# A nanobody against PqqD

The target was coenzyme PQQ synthesis protein D (PqqD) from Acidobacteriaceae.

Target sequence: MLTGNTTVQRVSHTIDAEFQDSLIMLDPVRGKYLALNAVGRRIWQLLEEPTTVDRLSATLLMEFDVPPTTCLDETRQLLERLSALELLQIDSHG

Starting nanobody, numbered sequentially along the chain: QVQLAESGGGLVQPGGSLRLSCSASGGDSRINYMGWYRQAPGKQRELVASILRGTPGYTNYADSVKGRFTISRDNVEKRVYLEMNNLKPEDTAVYYCNALGKYGDYWGQGTQVTVSS

A model of the two together, with the target as the first chain:
Amino acid sequence: MLTGNTTVQRVSHTIDAEFQDSLIMLDPVRGKYLALNAVGRRIWQLLEEPTTVDRLSATLLMEFDVPPTTCLDETRQLLERLSALELLQIDSHG
Amino acid sequence: QVQLAESGGGLVQPGGSLRLSCSASGGDSRINYMGWYRQAPGKQRELVASILRGTPGYTNYADSVKGRFTISRDNVEKRVYLEMNNLKPEDTAVYYCNALGKYGDYWGQGTQVTVSS
């Protein structure tokens, strides 16, 4: 469950490859891969350092011309997918 | 370059109220995230409340202040407020205004809030 102030950071063990506008990530530990579009690739880049859902969304609002509700919802959805794939470190209390 | 100016701190008795204000001035002030953090002696700085741009703004609160504190932002988005009610000794800390701008984080100098016991 991700709230706006939940601290998140990506894992570092994936093998990443860019293809055109997409990012393909291989998790060699689990034998899975994930493909991300341009926005997802940017989110993945921003997750290199610990951040919160709200702060990540605020950065995306500066970089993409999208409504705030849409930005927040889509960011949470991707982060939940990454968490389910065990690609995200979560620290809800710091 | 953005400058943040805090006001409203002080000494208050338990159960009392304070209103913190933070104004942003200078450069490009297209700021989508503003918030209040606090740091008590010997503790890590923690988020108290934040507001993300929107109509109405999207707010989040630390569990310890939920129901007692309210963050708000004025219509021109150059000022953020923290209404603090039913204050407790545990709320004693230096409170910092934060804004996430185009070129990174901006922080105020901090304002001391002391809840006497």

All structures and binding outcomes here were predicted by computation, and none was measured in an assay.

## CDR2 and CDR3 along the target's helices

The first trial combined Tyr58Leu in CDR2 with Gly101Asn in CDR3, and predicted affinity fell. The binder's Tyr58 had rested against the target's Thr69 and Leu72 and hydrogen-bonded to Thr69, while Gly101 only grazed the target's Met62. The variant could not be placed reliably. Leucine lacks tyrosine's reach and hydroxyl, a plausible cost, though either mutation could have been responsible. The starting sequence remained the working design.

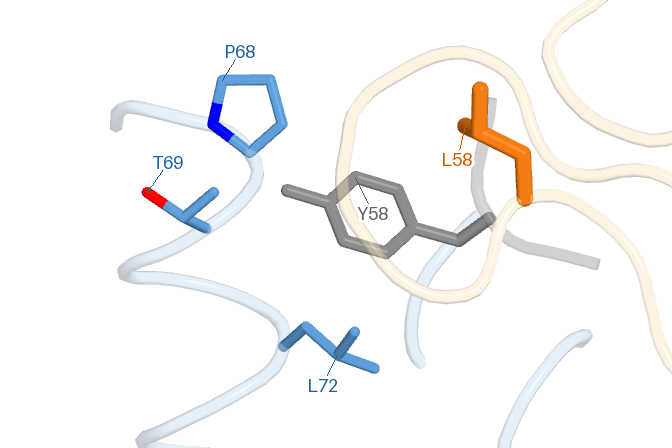
Tyr58Leu near the target's Pro68, Thr69 and Leu72, with the old side chain gray, the new one orange and target residues blue. The close-ups each come from a single predicted structure, whose polar contacts are dashed; a bond that most other predictions lack is treated as absent in the text.

Trial 2 paired Leu100Ile with Gly101Gln and reduced predicted binding, so neither was kept. The binder's Leu100 had lain against the target's Arg55, whose long aliphatic stem suits a hydrophobic neighbour. No dependable pose emerged. Branching closer to the backbone, or losing the flexible glycine next door, may have disturbed CDR3.

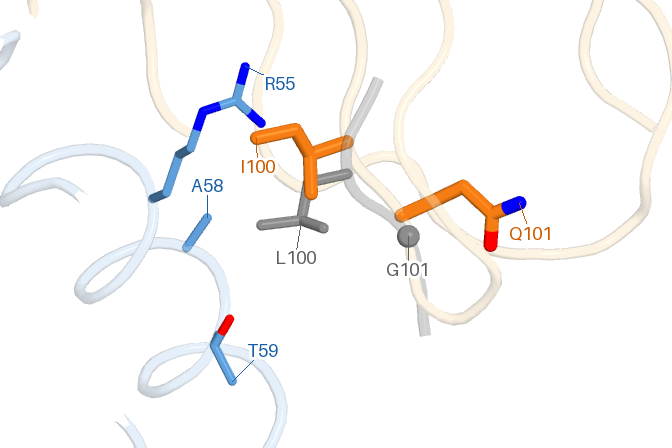
Leu100Ile and Gly101Gln with the target's Arg55, Ala58 and Thr59.

With Leu52Ile and Gly54Val, both in CDR2, trial 3 raised predicted affinity. The binder's residue 52 shifted its packing from the target's Ala58 to Asp54, and Val54 reached the target's Pro68, where glycine had made no lasting contact. Valine against a proline ring is a natural nonpolar match and may have helped, although the mutations were not tested separately. The binder's Tyr37 gained a hydrogen bond to the target's Arg55, while Tyr58 lost its bond to Thr69. This became the working design.

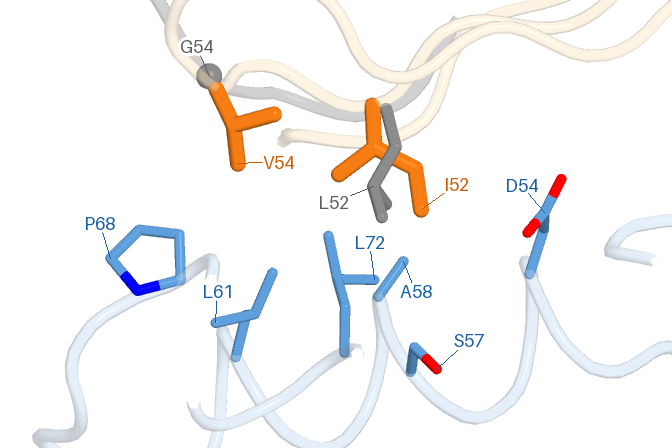
Leu52Ile and Gly54Val among the target's Asp54, Ala58, Leu61 and Pro68.

## CDR1 and CDR3 around the target's Met62

Trial 4 introduced Arg30Tyr in CDR1 together with Gly101Phe, and the modelled interaction became much weaker. Both original binder residues had only brushed the target's Met62. Aromatic rings often pack well on methionine, but this pair left no credible pose, perhaps because the loops could not accommodate both. It was discarded.

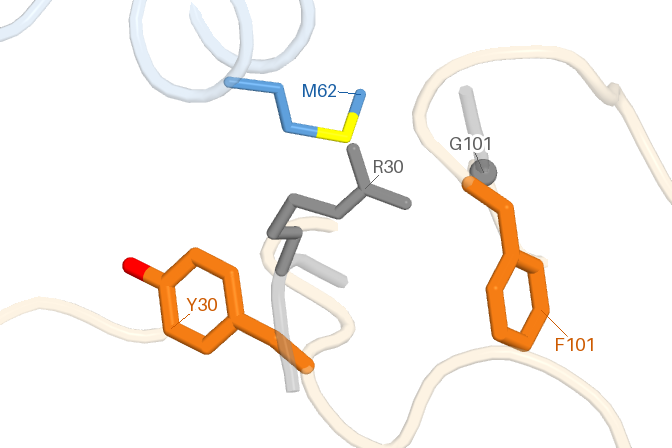
Arg30Tyr and Gly101Phe beside the target's Met62.

At the same positions, Arg30Val and Gly101Tyr lowered predicted affinity in trial 5 and were also dropped. Val30 had no steady contact with the target, and Tyr101, for all its size, skimmed Met62 much as glycine had. The binder's Asn32 and Lys102 now leaned on that methionine, but Tyr37 lost its hydrogen bond to the target's Arg55. Extra packing around Met62 was evidently not enough in itself.

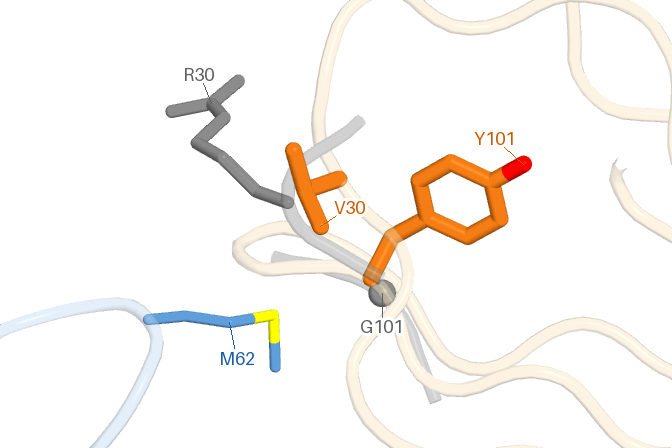
Arg30Val and Gly101Tyr near the target's Met62.

In trial 6, Ile52Met and Leu100Glu sharply reduced predicted binding and were set aside. The binder's Ile52 had packed against the target's Asp54, and Leu100 against Arg55; the variant had no trustworthy pose. Glutamate might seem a good partner for arginine, but the binder's Asp105 already formed a salt bridge with it. A second acid may have sacrificed nonpolar cover for little return, though the more flexible methionine could share the blame.

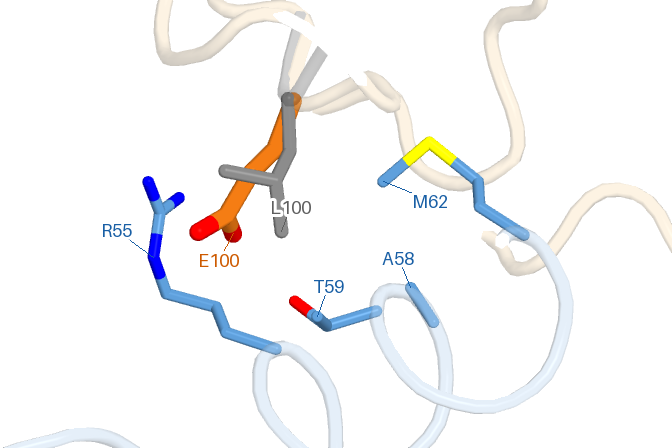
Leu100Glu, with the variant laid onto the earlier pose, near the target's Arg55, Ala58, Thr59 and Met62.

Trial 7 brought Arg30Met and Asn32Gly into CDR1, and the modelled interaction grew stronger. Met30 settled against the target's Met62, which arginine had scarcely reached. Gly32 gave up asparagine's packing on the target's Ala58, only skirting it and Met62, while the binder's Ile52 picked up Ala58. A pliable hydrophobic side chain suits a methionine surface, and glycine may have let the loop sit more comfortably. Both mutations entered the working design.

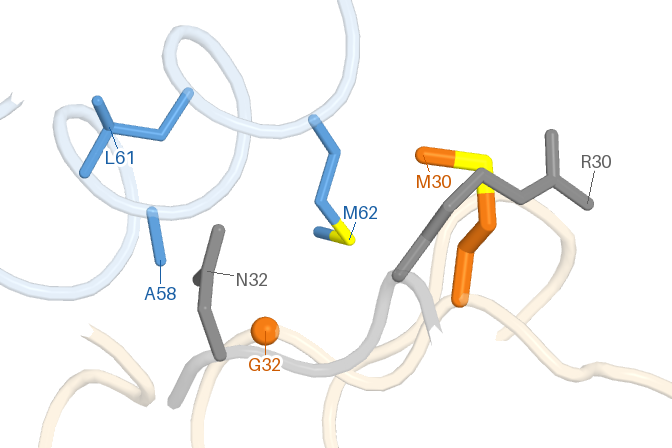
Arg30Met and Asn32Gly facing the target's Ala58, Leu61 and Met62.

## CDR1 and CDR2, from Ala58 to Leu72 on the target

Gly32Arg and Tyr58Asp, in trial 8, caused a steep fall in predicted affinity and were rejected. The binder's Gly32 had sat lightly by the target's Ala58 and Met62, and Tyr58 had covered Leu72. Each mutation put a charge beside a nonpolar surface, which could explain why no convincing complex was found.

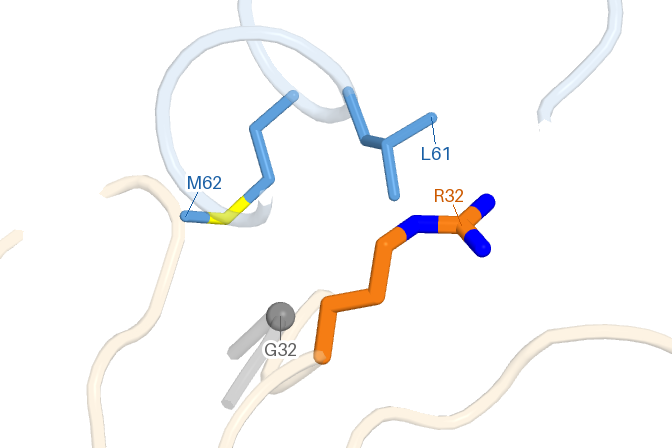
Gly32Arg beside the target's Leu61 and Met62.

Trial 9 made Ser29Asp and Arg53Leu, a pair expected to enhance affinity, and both joined the working design. Neither binder position held a steady contact with the target before or after. The new interaction was elsewhere, a backbone hydrogen bond from the framework's Tyr61 to the target's loop residue Asn5. The contacts at the mutated sites do not explain the gain; altered loop shape or lower net charge might have contributed.

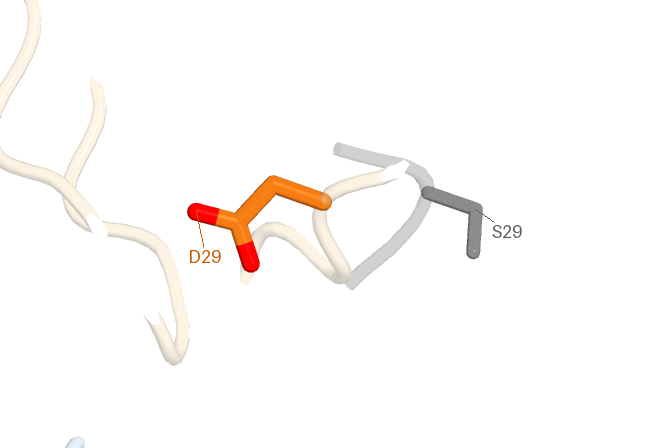
Ser29Asp, with the old binder laid onto the new pose and no target residue near enough to draw.

When trial 10 tested Tyr58Trp with Gly101Met, predicted binding was greatly reduced. Tryptophan spread across the target's Pro68 and Thr69 as well as Leu72, whereas Met101 still hardly met Met62. The binder's Val54 moved from Pro68 to the target's Leu61, Thr55 took its place on Pro68, and both Tyr33 and Ile52 lost the target's Ala58. The larger ring may have gained its contacts by displacing the rest of the interface. The working design stayed as it was.

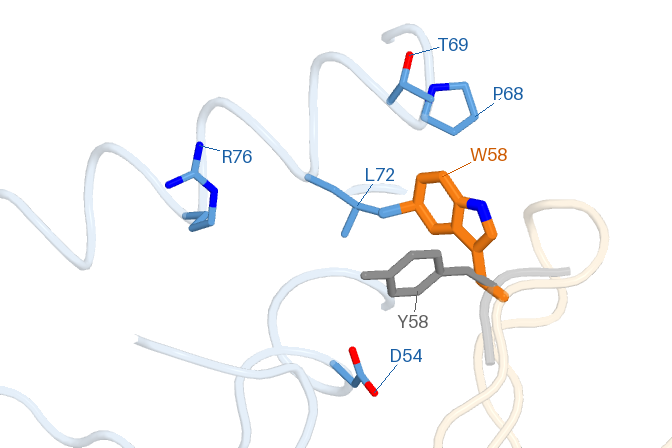
Tyr58Trp among the target's Asp54, Pro68, Thr69, Leu72 and Arg76.

Predicted affinity fell with Ile52Phe and Gly101Thr in trial 11, so these were not adopted. Phenylalanine kept isoleucine's contacts with the target's Asp54 and Ala58 and added Ser57, Leu61 and Leu72, while Thr101 remained marginal at Met62. The binder's Tyr37 hydrogen-bonded to Arg55, but Tyr33 came away from Asp54 and Ala58, and Val54 again ceded Pro68 to Thr55 and moved to Leu61. As before, added bulk seemed to come at its neighbours' expense.

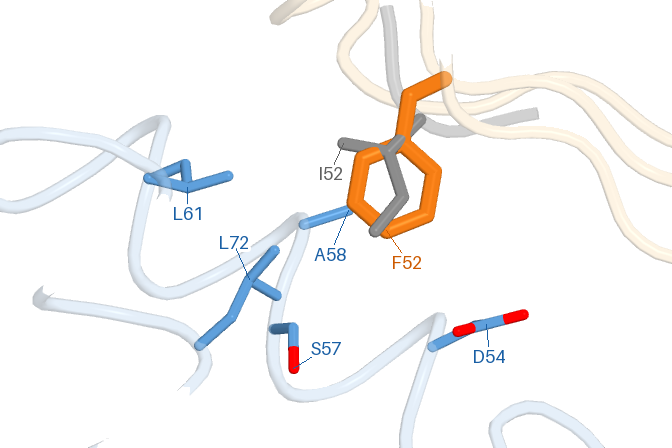
Ile52Phe against the target's Asp54, Ser57, Ala58, Leu61 and Leu72.

## The helix face around the target's Asp54 and Arg55

Trial 12, Gly32Ile with Tyr33Trp, weakened the modelled interaction considerably and was not retained. Ile32 pressed on the target's Ala58, Leu61 and Met62, and Trp33 covered Asp54, Arg55 and Ala58, as tyrosine had. The binder's Ser50 gained a hydrogen bond to the target's Asn5 and Tyr58 reached Pro68, but Ile52 lost Ala58 and Tyr61 lost its backbone bond to Asn5. Enlarging adjacent CDR1 residues may have shifted how the binder sat.

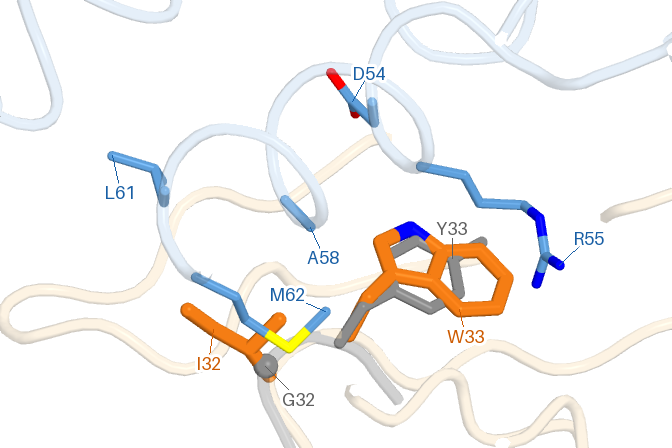
Gly32Ile and Tyr33Trp over the target's Asp54, Arg55, Ala58, Leu61 and Met62.

Tyr33Arg and Ile52Asn followed in trial 13; predicted affinity dropped steeply, and the pair was abandoned. The binder's Tyr33 and Ile52 had together covered the target's Asp54 and Ala58, with the tyrosine also lying on Arg55. The variant's placement was uncertain. Polar replacements probably stripped away this cover, and arginine would have brought a like charge close to Arg55.

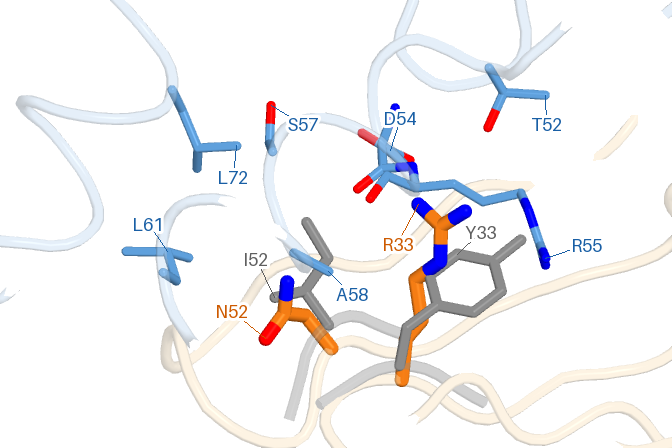
Tyr33Arg and Ile52Asn, with the variant laid onto the earlier pose, near the target's Asp54, Arg55, Ala58 and Leu61.

Trial 14 combined Val54Leu with Gly57Ser and left predicted binding essentially unchanged. The longer leucine traded the target's Pro68 for Leu61 and Met62, while the binder's residue 57 still made no stable contact. Hydrogen bonds appeared from the binder's Tyr37, Tyr58 and Asn60 to the target's Arg55, Asp54 and Asn5, respectively, without a net benefit. One nonpolar patch apparently served about as well as the other, and the working design kept Val54 and Gly57.

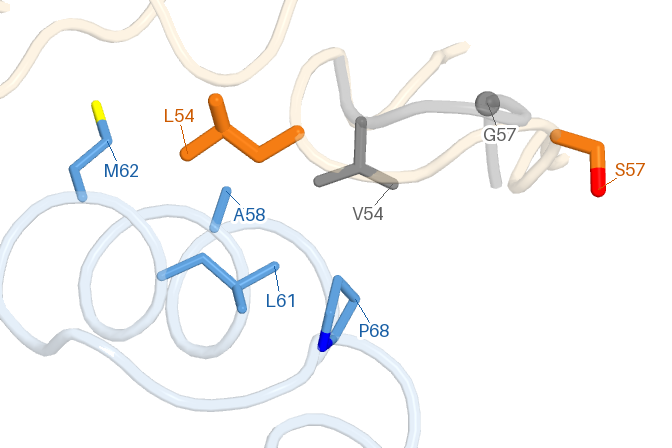
Val54Leu and Gly57Ser with the target's Ala58, Leu61, Met62 and Pro68.

The modelled interaction was far weaker after Ser50Gln and Asp105His in trial 15, and neither was carried forward. The binder's Ser50 had just skimmed the target's Asp54, and Asp105 had formed the salt bridge with Arg55. No reliable pose remained. Histidine cannot supply that negative charge, the likeliest problem, though glutamine may also have crowded its site.

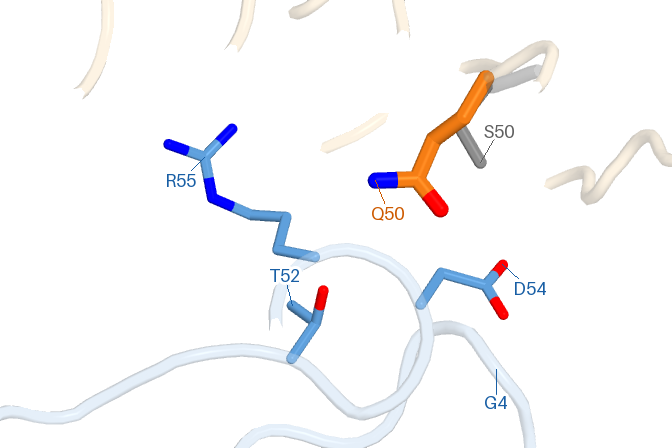
Ser50Gln, with the variant laid onto the earlier pose, near the target's Gly4, Thr52, Asp54 and Arg55.

Trial 16 paired Ile31Leu with Tyr33Arg, which greatly lowered predicted affinity and left the working design in place. The binder's Ile31 had been only at the edge of the target's Met62, whereas Tyr33 had spanned Asp54, Arg55 and Ala58. Again the pose could not be established. Seeing this with a different, conservative partner mutation strengthened the suspicion against arginine at position 33.

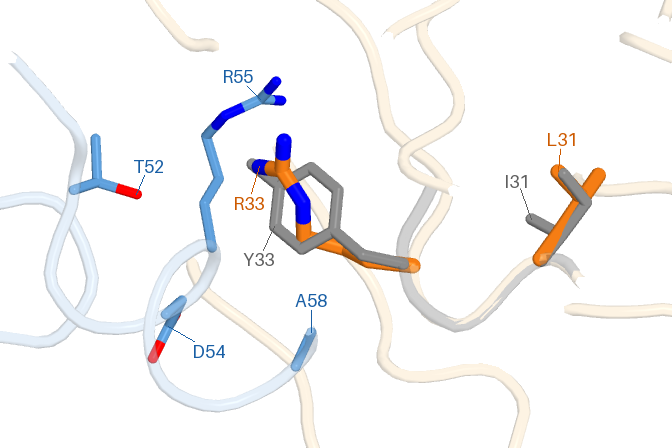
Tyr33Arg and Ile31Leu, with the variant laid onto the earlier pose, by the target's Asp54, Arg55 and Ala58.

In trial 17, Gly32Phe and Lys102Leu were expected to reduce affinity severely and were not kept. Both original binder residues had touched the target's Met62 only lightly, with Gly32 also near Ala58, and the variant gave no well-defined complex. Like arginine and isoleucine, phenylalanine may have been too bulky at position 32, though none was tested alone.

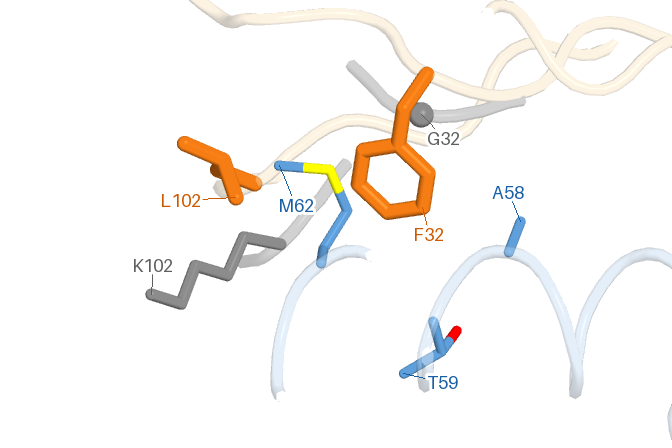
Gly32Phe and Lys102Leu near the target's Ala58, Thr59 and Met62.

## The whole interface

The best design came from trial 9 and carried Ser29Asp, Arg30Met, Asn32Gly, Leu52Ile, Arg53Leu and Gly54Val. Its predicted binding was much improved over the start, with moderate confidence in the modelled interface.

Final sequence: QVQLAESGGGLVQPGGSLRLSCSASGGDDMIGYMGWYRQAPGKQRELVASIILVTPGYTNYADSVKGRFTISRDNVEKRVYLEMNNLKPEDTAVYYCNALGKYGDYWGQGTQVTVSS

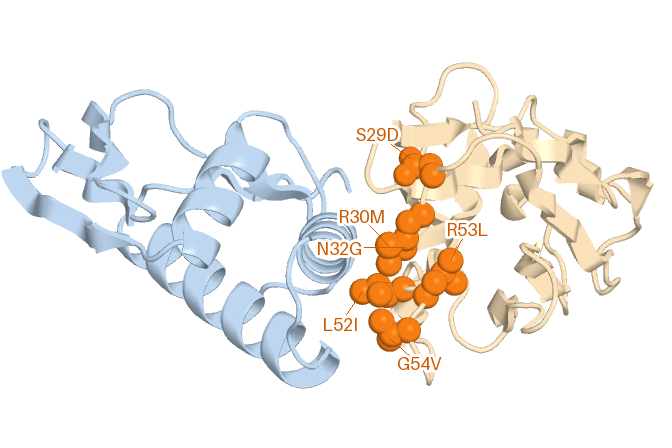
The final complex, with the target pale blue, the binder pale orange and side chains that differ from the start as orange spheres.

The predictions favored a binder that met the target's Arg55 with an acid at position 105, a hydrogen-bonding asparagine at 98 and nonpolar cover from Leu100 and Tyr33. That tyrosine and a medium-sized aliphatic residue, Ile52, covered the target's Asp54 and Ala58. Around them, hydrophobic surfaces were matched: the binder's Met30 on Met62, Val54 on Pro68 and Tyr58 on Leu72, with leucine also tolerated at 54. In the framework, Asn60 hydrogen-bonded to the target's Asp54, while Leu47 and the Tyr61 backbone held its Asn5.

Because mutations came in pairs, individual preferences remain inferences. The models favored keeping glycine at binder positions 32 and 101, and disfavored new charges at 32, 33, 58 and 100, loss of the acid at 105, and larger rings at 33, 52 and 58. Bulkier side chains often touched more of the target, yet predicted affinity fell when their neighbours lost their packing.